Biochemist: The site on this target, the addiction module toxin RelE from Bacteroidales, mixes greasy and aromatic side chains with acidic loops. How does a small helical binder cover the first without leaving charges buried and unpaired?

Here is the target: MKATSKKDNDIRELYFSDEFVKFYDMLQDKVKAKFEHTMDVIRTEYVLSTKFVKHLENTDLYEMRVSVSTNEYRTILFAVDDDNIILSKKILLLNGFLKKSTKDYNKQIKIAERILKDFEL

And the starting 64-residue minibinder: MSLFEEAREILKETIKKIVNGEDFEEPKERYSKVKSRLSKKEKLKLMGIAFILAEEFEEEKKRQ

This is the structural model for those sequences.
């Protein structure tokens, strides 16, 4: 699924998987608002601090980070045009989840890789 | 041209045909041969590229 329309001041374009859209649609409005803010930061800011985006060590993937109240939400990202997400013009949002513990990161990484593999030709 | 760049160009040709409902078997076969020689990391990038290309060609088709 393609992301929202690109605006003139955007330097990055976001593309959403169906899995991310299903996750996003279940969020409360106040959480959606924080997601929208963070996605807009990714679309427009040249430097992406680790508050918003962090590389997942020992993978080719990144995570988008959204905090609302005591809840920590994560979305696994794939940088399509460059291994360095700062330099990538197109970014794919693969799966989103609420982080409850650290134990499930490997599971979420495998889910993200399966989402990508569905586009293998 | 690198193997990765060659695979990317053939993938673009193949995805365009798929989206337009055209016979894509010939370029898909060429793509498979080049892809088989790529690293796992390169294959993963091509999966993301395929997704993006399909979305872009579908949108272009709708815009006329």
């Amino acid at each position: 699924m393609k992301a929202t329309s690109k605006k003139d001041n955007d330097i990055r374009e976001l593309y959403f998987s169906d899995e991310f859209v299903k996750f996003y649609d279940m969020l409360q409005d106040k959480v959606k608002a924080k997601f929208e803010h963070t996605m807009d930061v990714i679309r427009t800011e040249y430097v992406l601090s680790t508050k918003f985006v962090k590389h997942l060590e020992n993978t080719d993937l990144y995570e988008m980070r959204v905090s609302v109240s005591t809840n920590e939400y994560r979305t696994i990202l794939f940088a399509v045009d460059d291994d360095n997400i700062i330099l990538s013009k197109k970014i794919l949002l693969l799966n989103g989840f609420l982080k409850k513990s650290t134990k499930d990161y490997n599971k979420q990484i495998k889910i993200a890789e399966r989402i990508l593999k569905d586009f293998e030709l | 041209m690198s193997l990765f760049e060659e695979a990317r160009e053939i993938l673009k040709e193949t995805i365009k045909k798929i989206v337009n409902g055209e016979d894509f078997e010939e370029p898909k076969e060429r793509y498979s041969k080049v892809k088989s020689r790529l690293s796992k990391k390169e294959k993963l990038k091509l999966m993301g590229i395929a997704f993006i290309l399909a979305e872009e060609f579908e949108e272009e088709k709708k815009r006329q």

Structural biologist: Every structure and verdict I describe is a computational prediction, and none is measured. At the start, binder Leu11, Thr14, Ile15 and Tyr31 surround the target's terminal Leu121, while binder Lys35 pairs with target Glu120. The third helix supplies the rest, from Lys41 to Glu56.

Biochemist: What happens with K41E and I52E together?

Structural biologist: Predicted binding is about unchanged, so the start stays in place. Binder Lys41 gives up salt bridges to target Asp60 and Asp83, and Ile52 its packing against target Tyr15, Val80 and Lys90. Neither glutamate finds a lasting partner, and the binder docks differently. The contacts don't explain the tie.

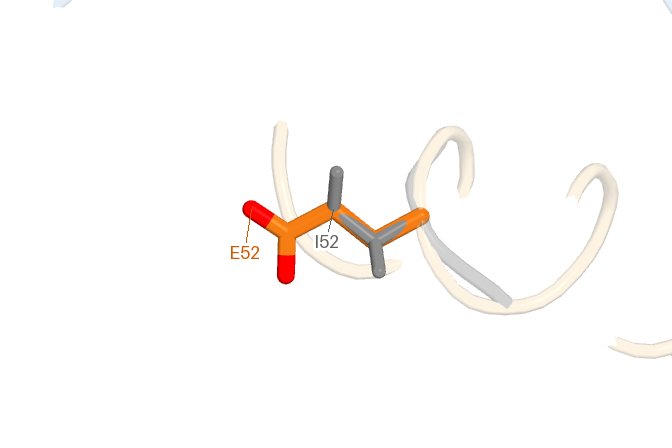
I52E, with the old binder laid onto the new pose, has its old side chain gray and its new one orange, while target residues, blue in close-ups, are too distant to draw. The close-ups each come from a single predicted structure, whose polar contacts are dashed; the text follows the consensus of the predictions, so the two can differ.

Biochemist: And M47E?

Structural biologist: It is predicted to be very harmful. Met47, in the binder's third helix, lies against target Leu116, Lys117 and Glu120, and the mutant cannot be placed reliably. A carboxylate probably suits neither the leucine nor the neighbouring acid.

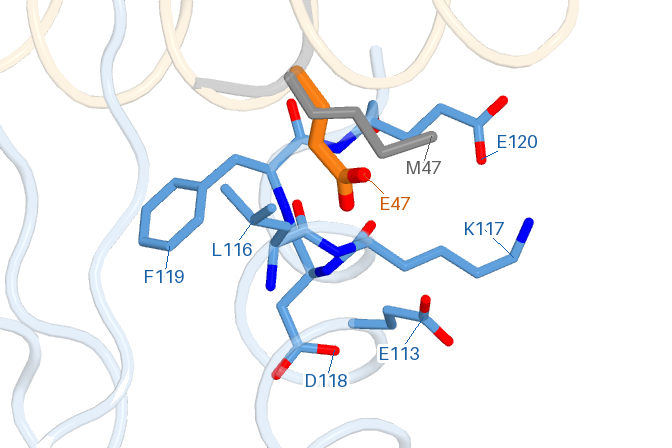
M47E is overlaid on the earlier pose beside target Leu116, Lys117 and Glu120.

Biochemist: What about M47I with F51M?

Structural biologist: That mutant underperforms in silico. Ile47 trades target Lys117 for Phe119, Met51 keeps the phenylalanine's partners, target Leu92 and Phe119, and binder Thr14 leaves target Leu121. A flexible methionine may cover that patch less well than a ring, though this pair alone cannot assign blame.

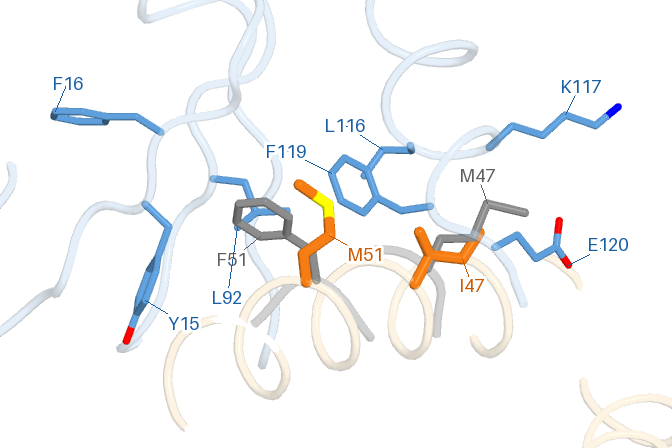
M47I and F51M appear with target Leu92, Leu116 and Phe119.

Biochemist: How does I52N fare?

Structural biologist: Predicted binding is weaker. Asparagine holds none of the isoleucine's contacts with target Tyr15, Val80 and Lys90, and the binder shifts. Lost packing may contribute, but the earlier glutamate pair loses it too and ties, so that explanation is incomplete.

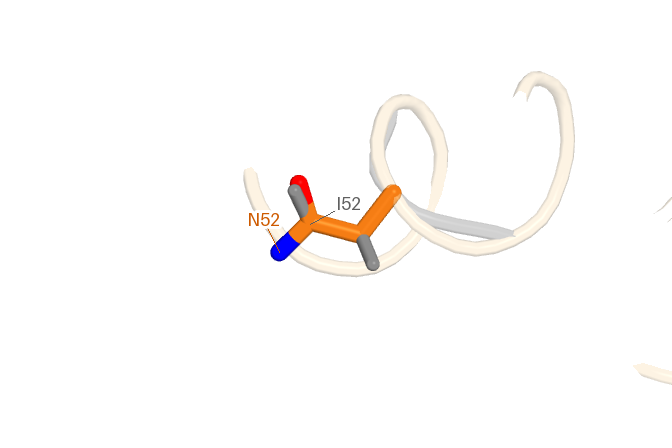
I52N is shown with the old binder laid onto the new pose and no target residue within drawing range.

Biochemist: And M47I alone?

Structural biologist: It is predicted to be harmless, though it is not kept. Isoleucine still touches target Leu116 and Glu120, with Phe119 replacing Lys117. That points to F51M as the liability when the two are combined.

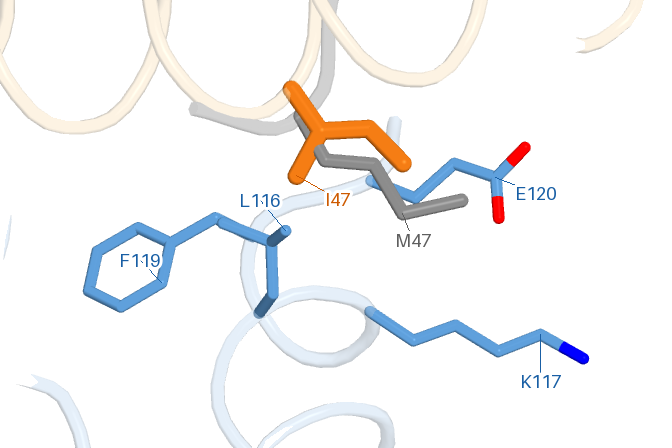
M47I sits among target Leu116, Lys117, Phe119 and Glu120.

Biochemist: What does Y31F do in the second helix?

Structural biologist: It reduces predicted binding. Binder Tyr31 rests on target Leu121, whereas Phe31 meets target Leu87 in a different docking arrangement. Only a hydroxyl is removed, and the contacts don't reveal why it matters.

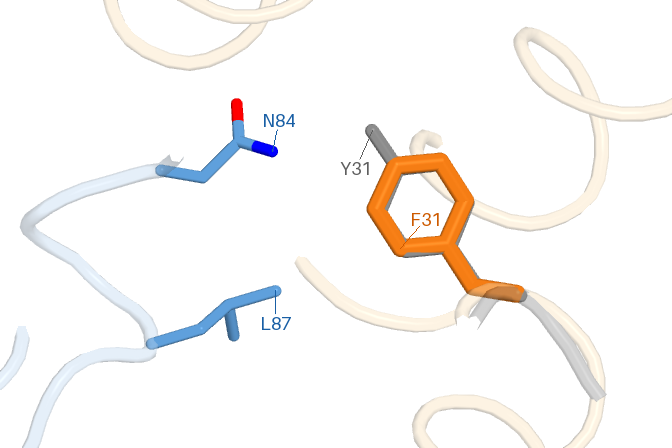
Y31F is shown near target Asn84 and Leu87, with the old binder laid onto the new pose.

Biochemist: How about G48Y plus F51A?

Structural biologist: This is expected to be a much weaker binder, with no dependable placement. Binder Gly48 just grazes target Phe78, Val80 and Leu116, so tyrosine may not fit, while alanine removes the ring covering target Leu92 and Phe119. Either could be responsible.

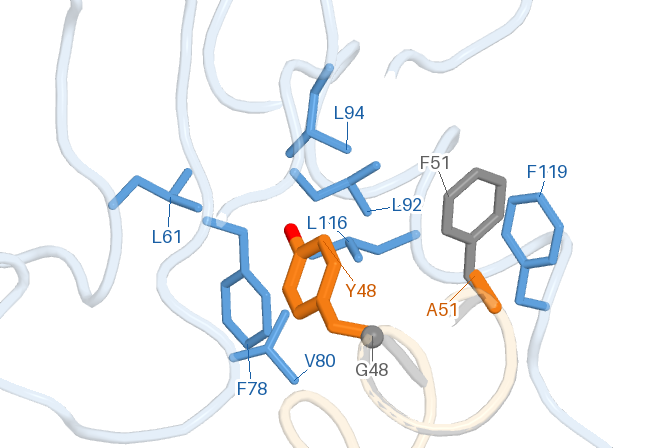
G48Y and F51A are overlaid on the earlier pose near target Phe78, Val80, Leu92 and Phe119.

Biochemist: And E55D?

Structural biologist: Predicted binding is improved, making this the best design so far. Glu55, late in the binder's third helix, lies against target Lys2 and Tyr15, while the shorter aspartate only brushes Tyr15. The charge is the same, and the contacts offer no clear reason for the gain.

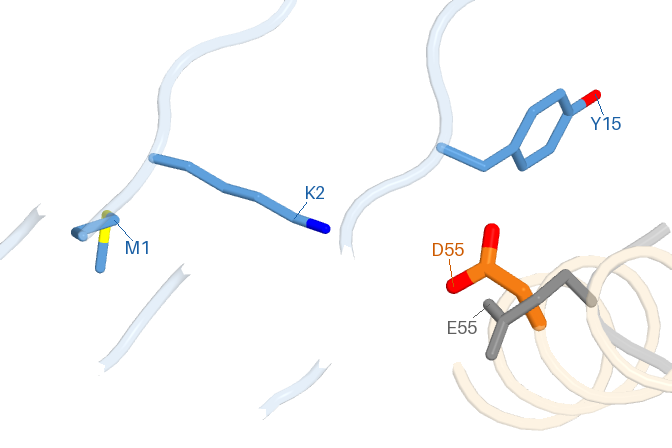
E55D appears with target Met1, Lys2 and Tyr15.

Biochemist: With Asp55 carried forward, what do K41E and F51A do?

Structural biologist: Predicted binding is sharply reduced, and no convincing complex forms. In this background, binder Lys41 pairs with target Asp60 and Asp83, and Phe51 touches target Tyr15, Phe16, Ser17, Leu92 and Phe119. Charge repulsion and lost aromatic packing are both plausible causes.

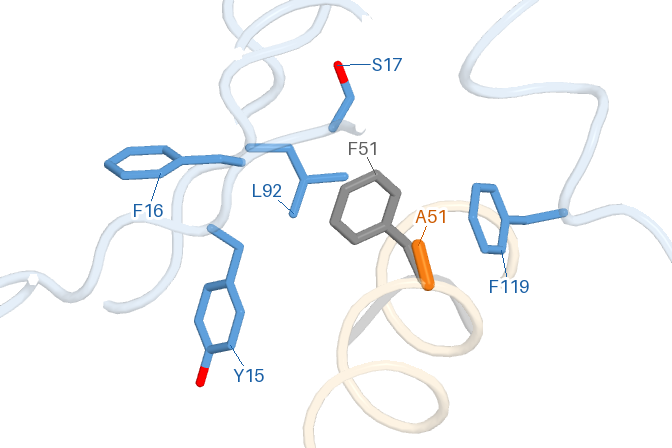
F51A is overlaid on the earlier pose beside target Tyr15, Phe16, Leu92 and Phe119.

Biochemist: What about G48E with F51S?

Structural biologist: The mutant underperforms badly in silico, and its position is uncertain. Glutamate would put a charge where glycine skims target Phe78, Val80, Leu92 and Leu116, and serine cannot replace the ring's broad contact. Both probably mismatch this nonpolar surface.

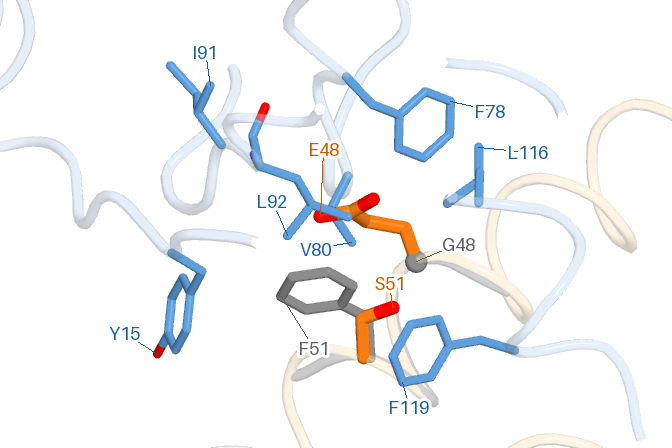
G48E and F51S are overlaid on the earlier pose near target Phe78, Val80, Leu92 and Phe119.

Biochemist: And K45R with M47N?

Structural biologist: Together they are predicted to be helpful, and both join the best design so far. Arg45 keeps the lysine's salt bridge to target Asp83. Asn47 still packs against target Leu116 and Glu120, swaps Lys117 for Phe119, and hydrogen-bonds to the Leu116 backbone, something a neutral amide does well. Elsewhere, binder Ile49 gains target Val80, although binder Lys35 loses its hydrogen bond to target Leu121 and binder Leu44 leaves target Asp60. Neither mutation alone can take the credit.

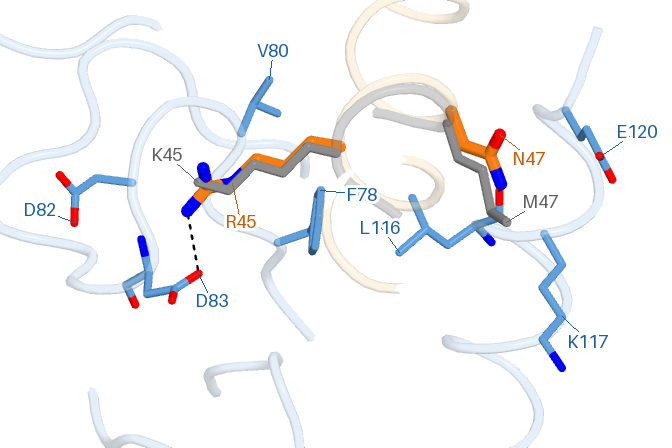
K45R and M47N appear with target Asp83, Leu116 and Glu120.

Biochemist: What if R45K restores the lysine?

Structural biologist: Predicted binding is far weaker. Arg45 bridges to target Asp83, and with lysine the binder has no trustworthy pose. So arginine matters when Asn47 is present, perhaps because its guanidinium offers more hydrogen-bonding geometries. Lysine does make that bridge alongside Met47, so context counts.

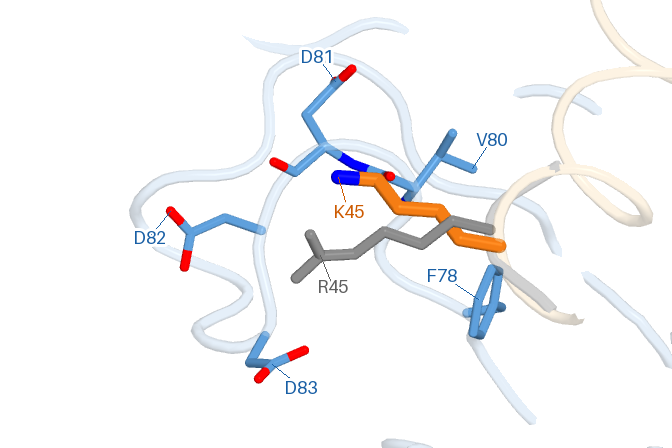
R45K is overlaid on the earlier pose beside target Val80, Asp82 and Asp83.

Biochemist: What does G48W do on its own?

Structural biologist: It is predicted to be severely harmful. Glycine lightly touches target Val80, Leu92 and Leu116, and tryptophan leaves the docking unresolved. The helix probably lies too close to the target here to admit a large side chain.

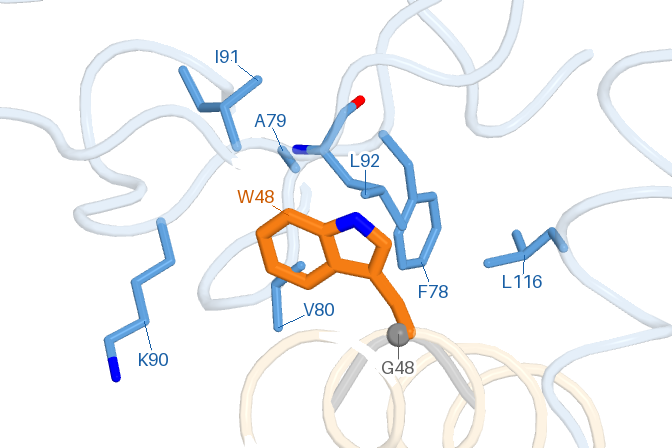
G48W is overlaid on the earlier pose among target Phe78, Val80, Leu92 and Leu116.

Biochemist: And A50V with I52W?

Structural biologist: A much weaker binder is expected, with no settled placement. Binder Ala50 grazes target Phe119, and Ile52 fits against target Tyr15, Val80 and Lys90. Both replacements add bulk, so crowding at either spot could explain it.

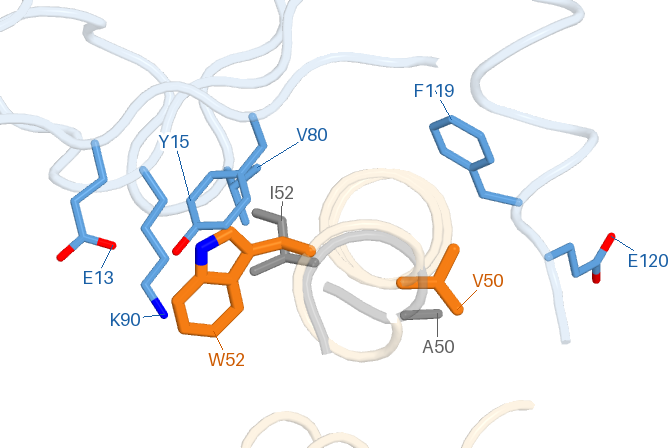
A50V and I52W are overlaid on the earlier pose near target Tyr15, Val80, Lys90 and Phe119.

Biochemist: How do D55I and E56H fare?

Structural biologist: This mutant outperforms the best design so far in silico and replaces it. Asp55 touches target Met1, whereas Ile55 just brushes target Tyr15. Glu56 hydrogen-bonds to that tyrosine and pairs with target Lys90, but sits near target Glu13; His56 has no consistent partner. Binder Leu44 also regains target Asp60. Shedding two acids may relieve enough repulsion to outweigh the lost bonds, but their effects can't be separated.

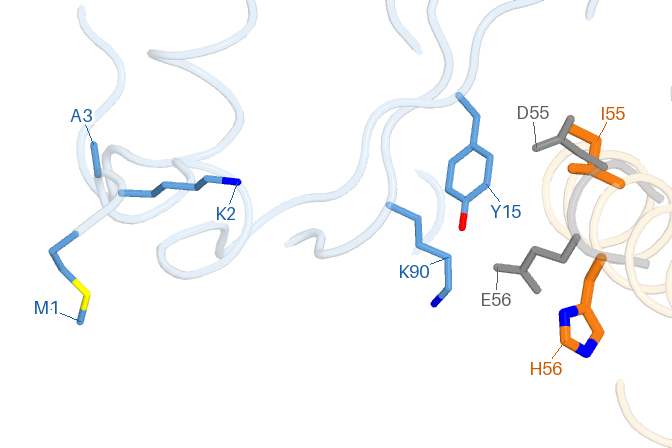
D55I and E56H appear with target Met1, Tyr15 and Lys90.

Biochemist: From there, what about R45K with F51Q?

Structural biologist: Predicted binding is greatly reduced. Position 45 loses target Asp82 and Asp83, and position 51 leaves target Phe16 and Phe119. The binder sits differently, with Gln51 against target Ile86 and hydrogen-bonded to the backbone of target Leu48 and Val53. Two anchors are probably weakened at once.

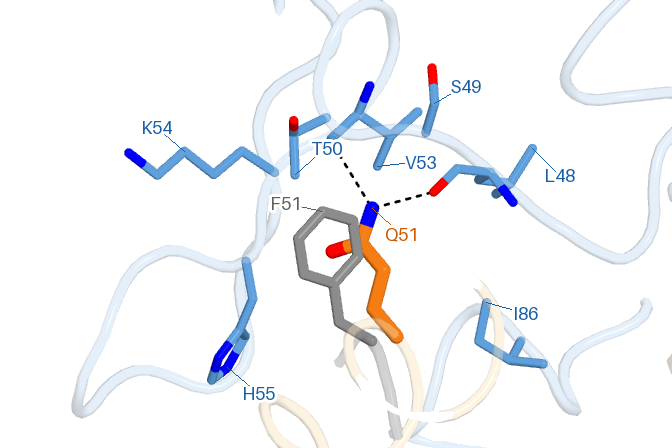
F51Q is shown near target Leu48, Val53 and Ile86, with the old binder laid onto the new pose.

Biochemist: And K35R with K41R?

Structural biologist: Predicted binding is essentially unchanged, so both lysines stay. Arg35 preserves the bridge to target Glu120, and Arg41 bridges to target Asp60 as well as Asp83. Meanwhile, binder Arg45 trades target Asp82 and Asp83 for a hydrogen bond to the Val80 backbone. The gains and losses may simply cancel.

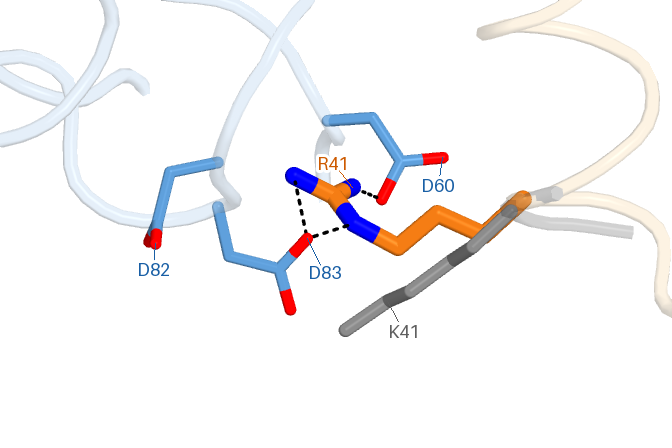
K41R appears with target Asp60, Asp82 and Asp83.

Biochemist: What about K41R with G48Y?

Structural biologist: The pair is predicted to be very harmful, yielding no reliable complex. Binder Lys41 normally meets target Asp60 and Asp83, and Gly48 skims target Val80, Leu92 and Leu116. Since the previous mutant tolerates Arg41, crowding by tyrosine is the likelier cause.

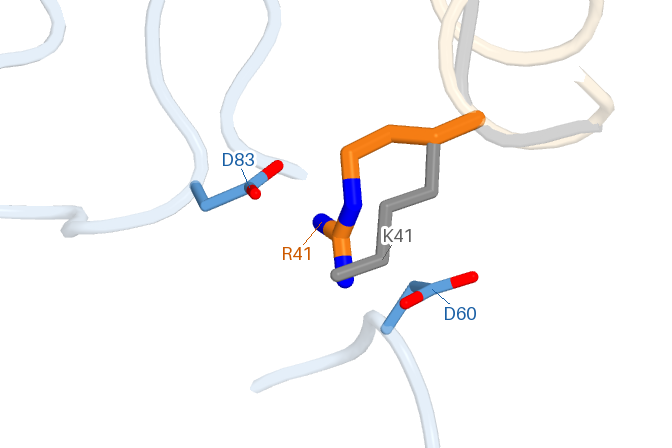
K41R is overlaid on the earlier pose beside target Asp60 and Asp83.

Biochemist: Which design comes out best overall?

Structural biologist: The one carrying K45R, M47N, E55I and E56H relative to the start. It is expected to be a far stronger binder, and its interface is modelled with confidence.

Its sequence is: MSLFEEAREILKETIKKIVNGEDFEEPKERYSKVKSRLSKKEKLRLNGIAFILAIHFEEEKKRQ

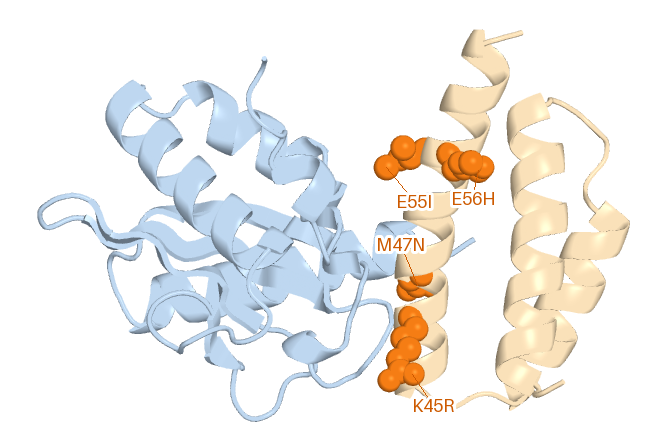
The whole complex shows the target in pale blue and the binder in pale orange, with side chains that differ from the start as orange spheres.

Biochemist: So what does this target want from a binder?

Structural biologist: The predictions favor a helix with a close-fitting nonpolar face. Binder Leu44 covers target Phe78 and Leu116, Ile49 meets target Val80, the Phe51 ring lies against target Phe16 and Phe119, and Ile52 contacts target Tyr15, Val80, Lys90 and Leu92. Binder Leu11, Thr14 and Tyr31 enclose target Leu121.

Around that core, they favor positive side chains facing the target's acids: binder Lys35 for Glu120, and binder Lys41 and Arg45 for Asp83. Binder position 47 accepts methionine or isoleucine, or asparagine when Arg45 accompanies it. At positions 55 and 56, isoleucine and histidine together are preferred to two acids.

They argue against bulk in place of Gly48, an acid at 47, asparagine at 52 and phenylalanine at 31. Every mutant that replaces Phe51 also underperforms in silico, though always with a second mutation, so keeping that ring is the safer choice.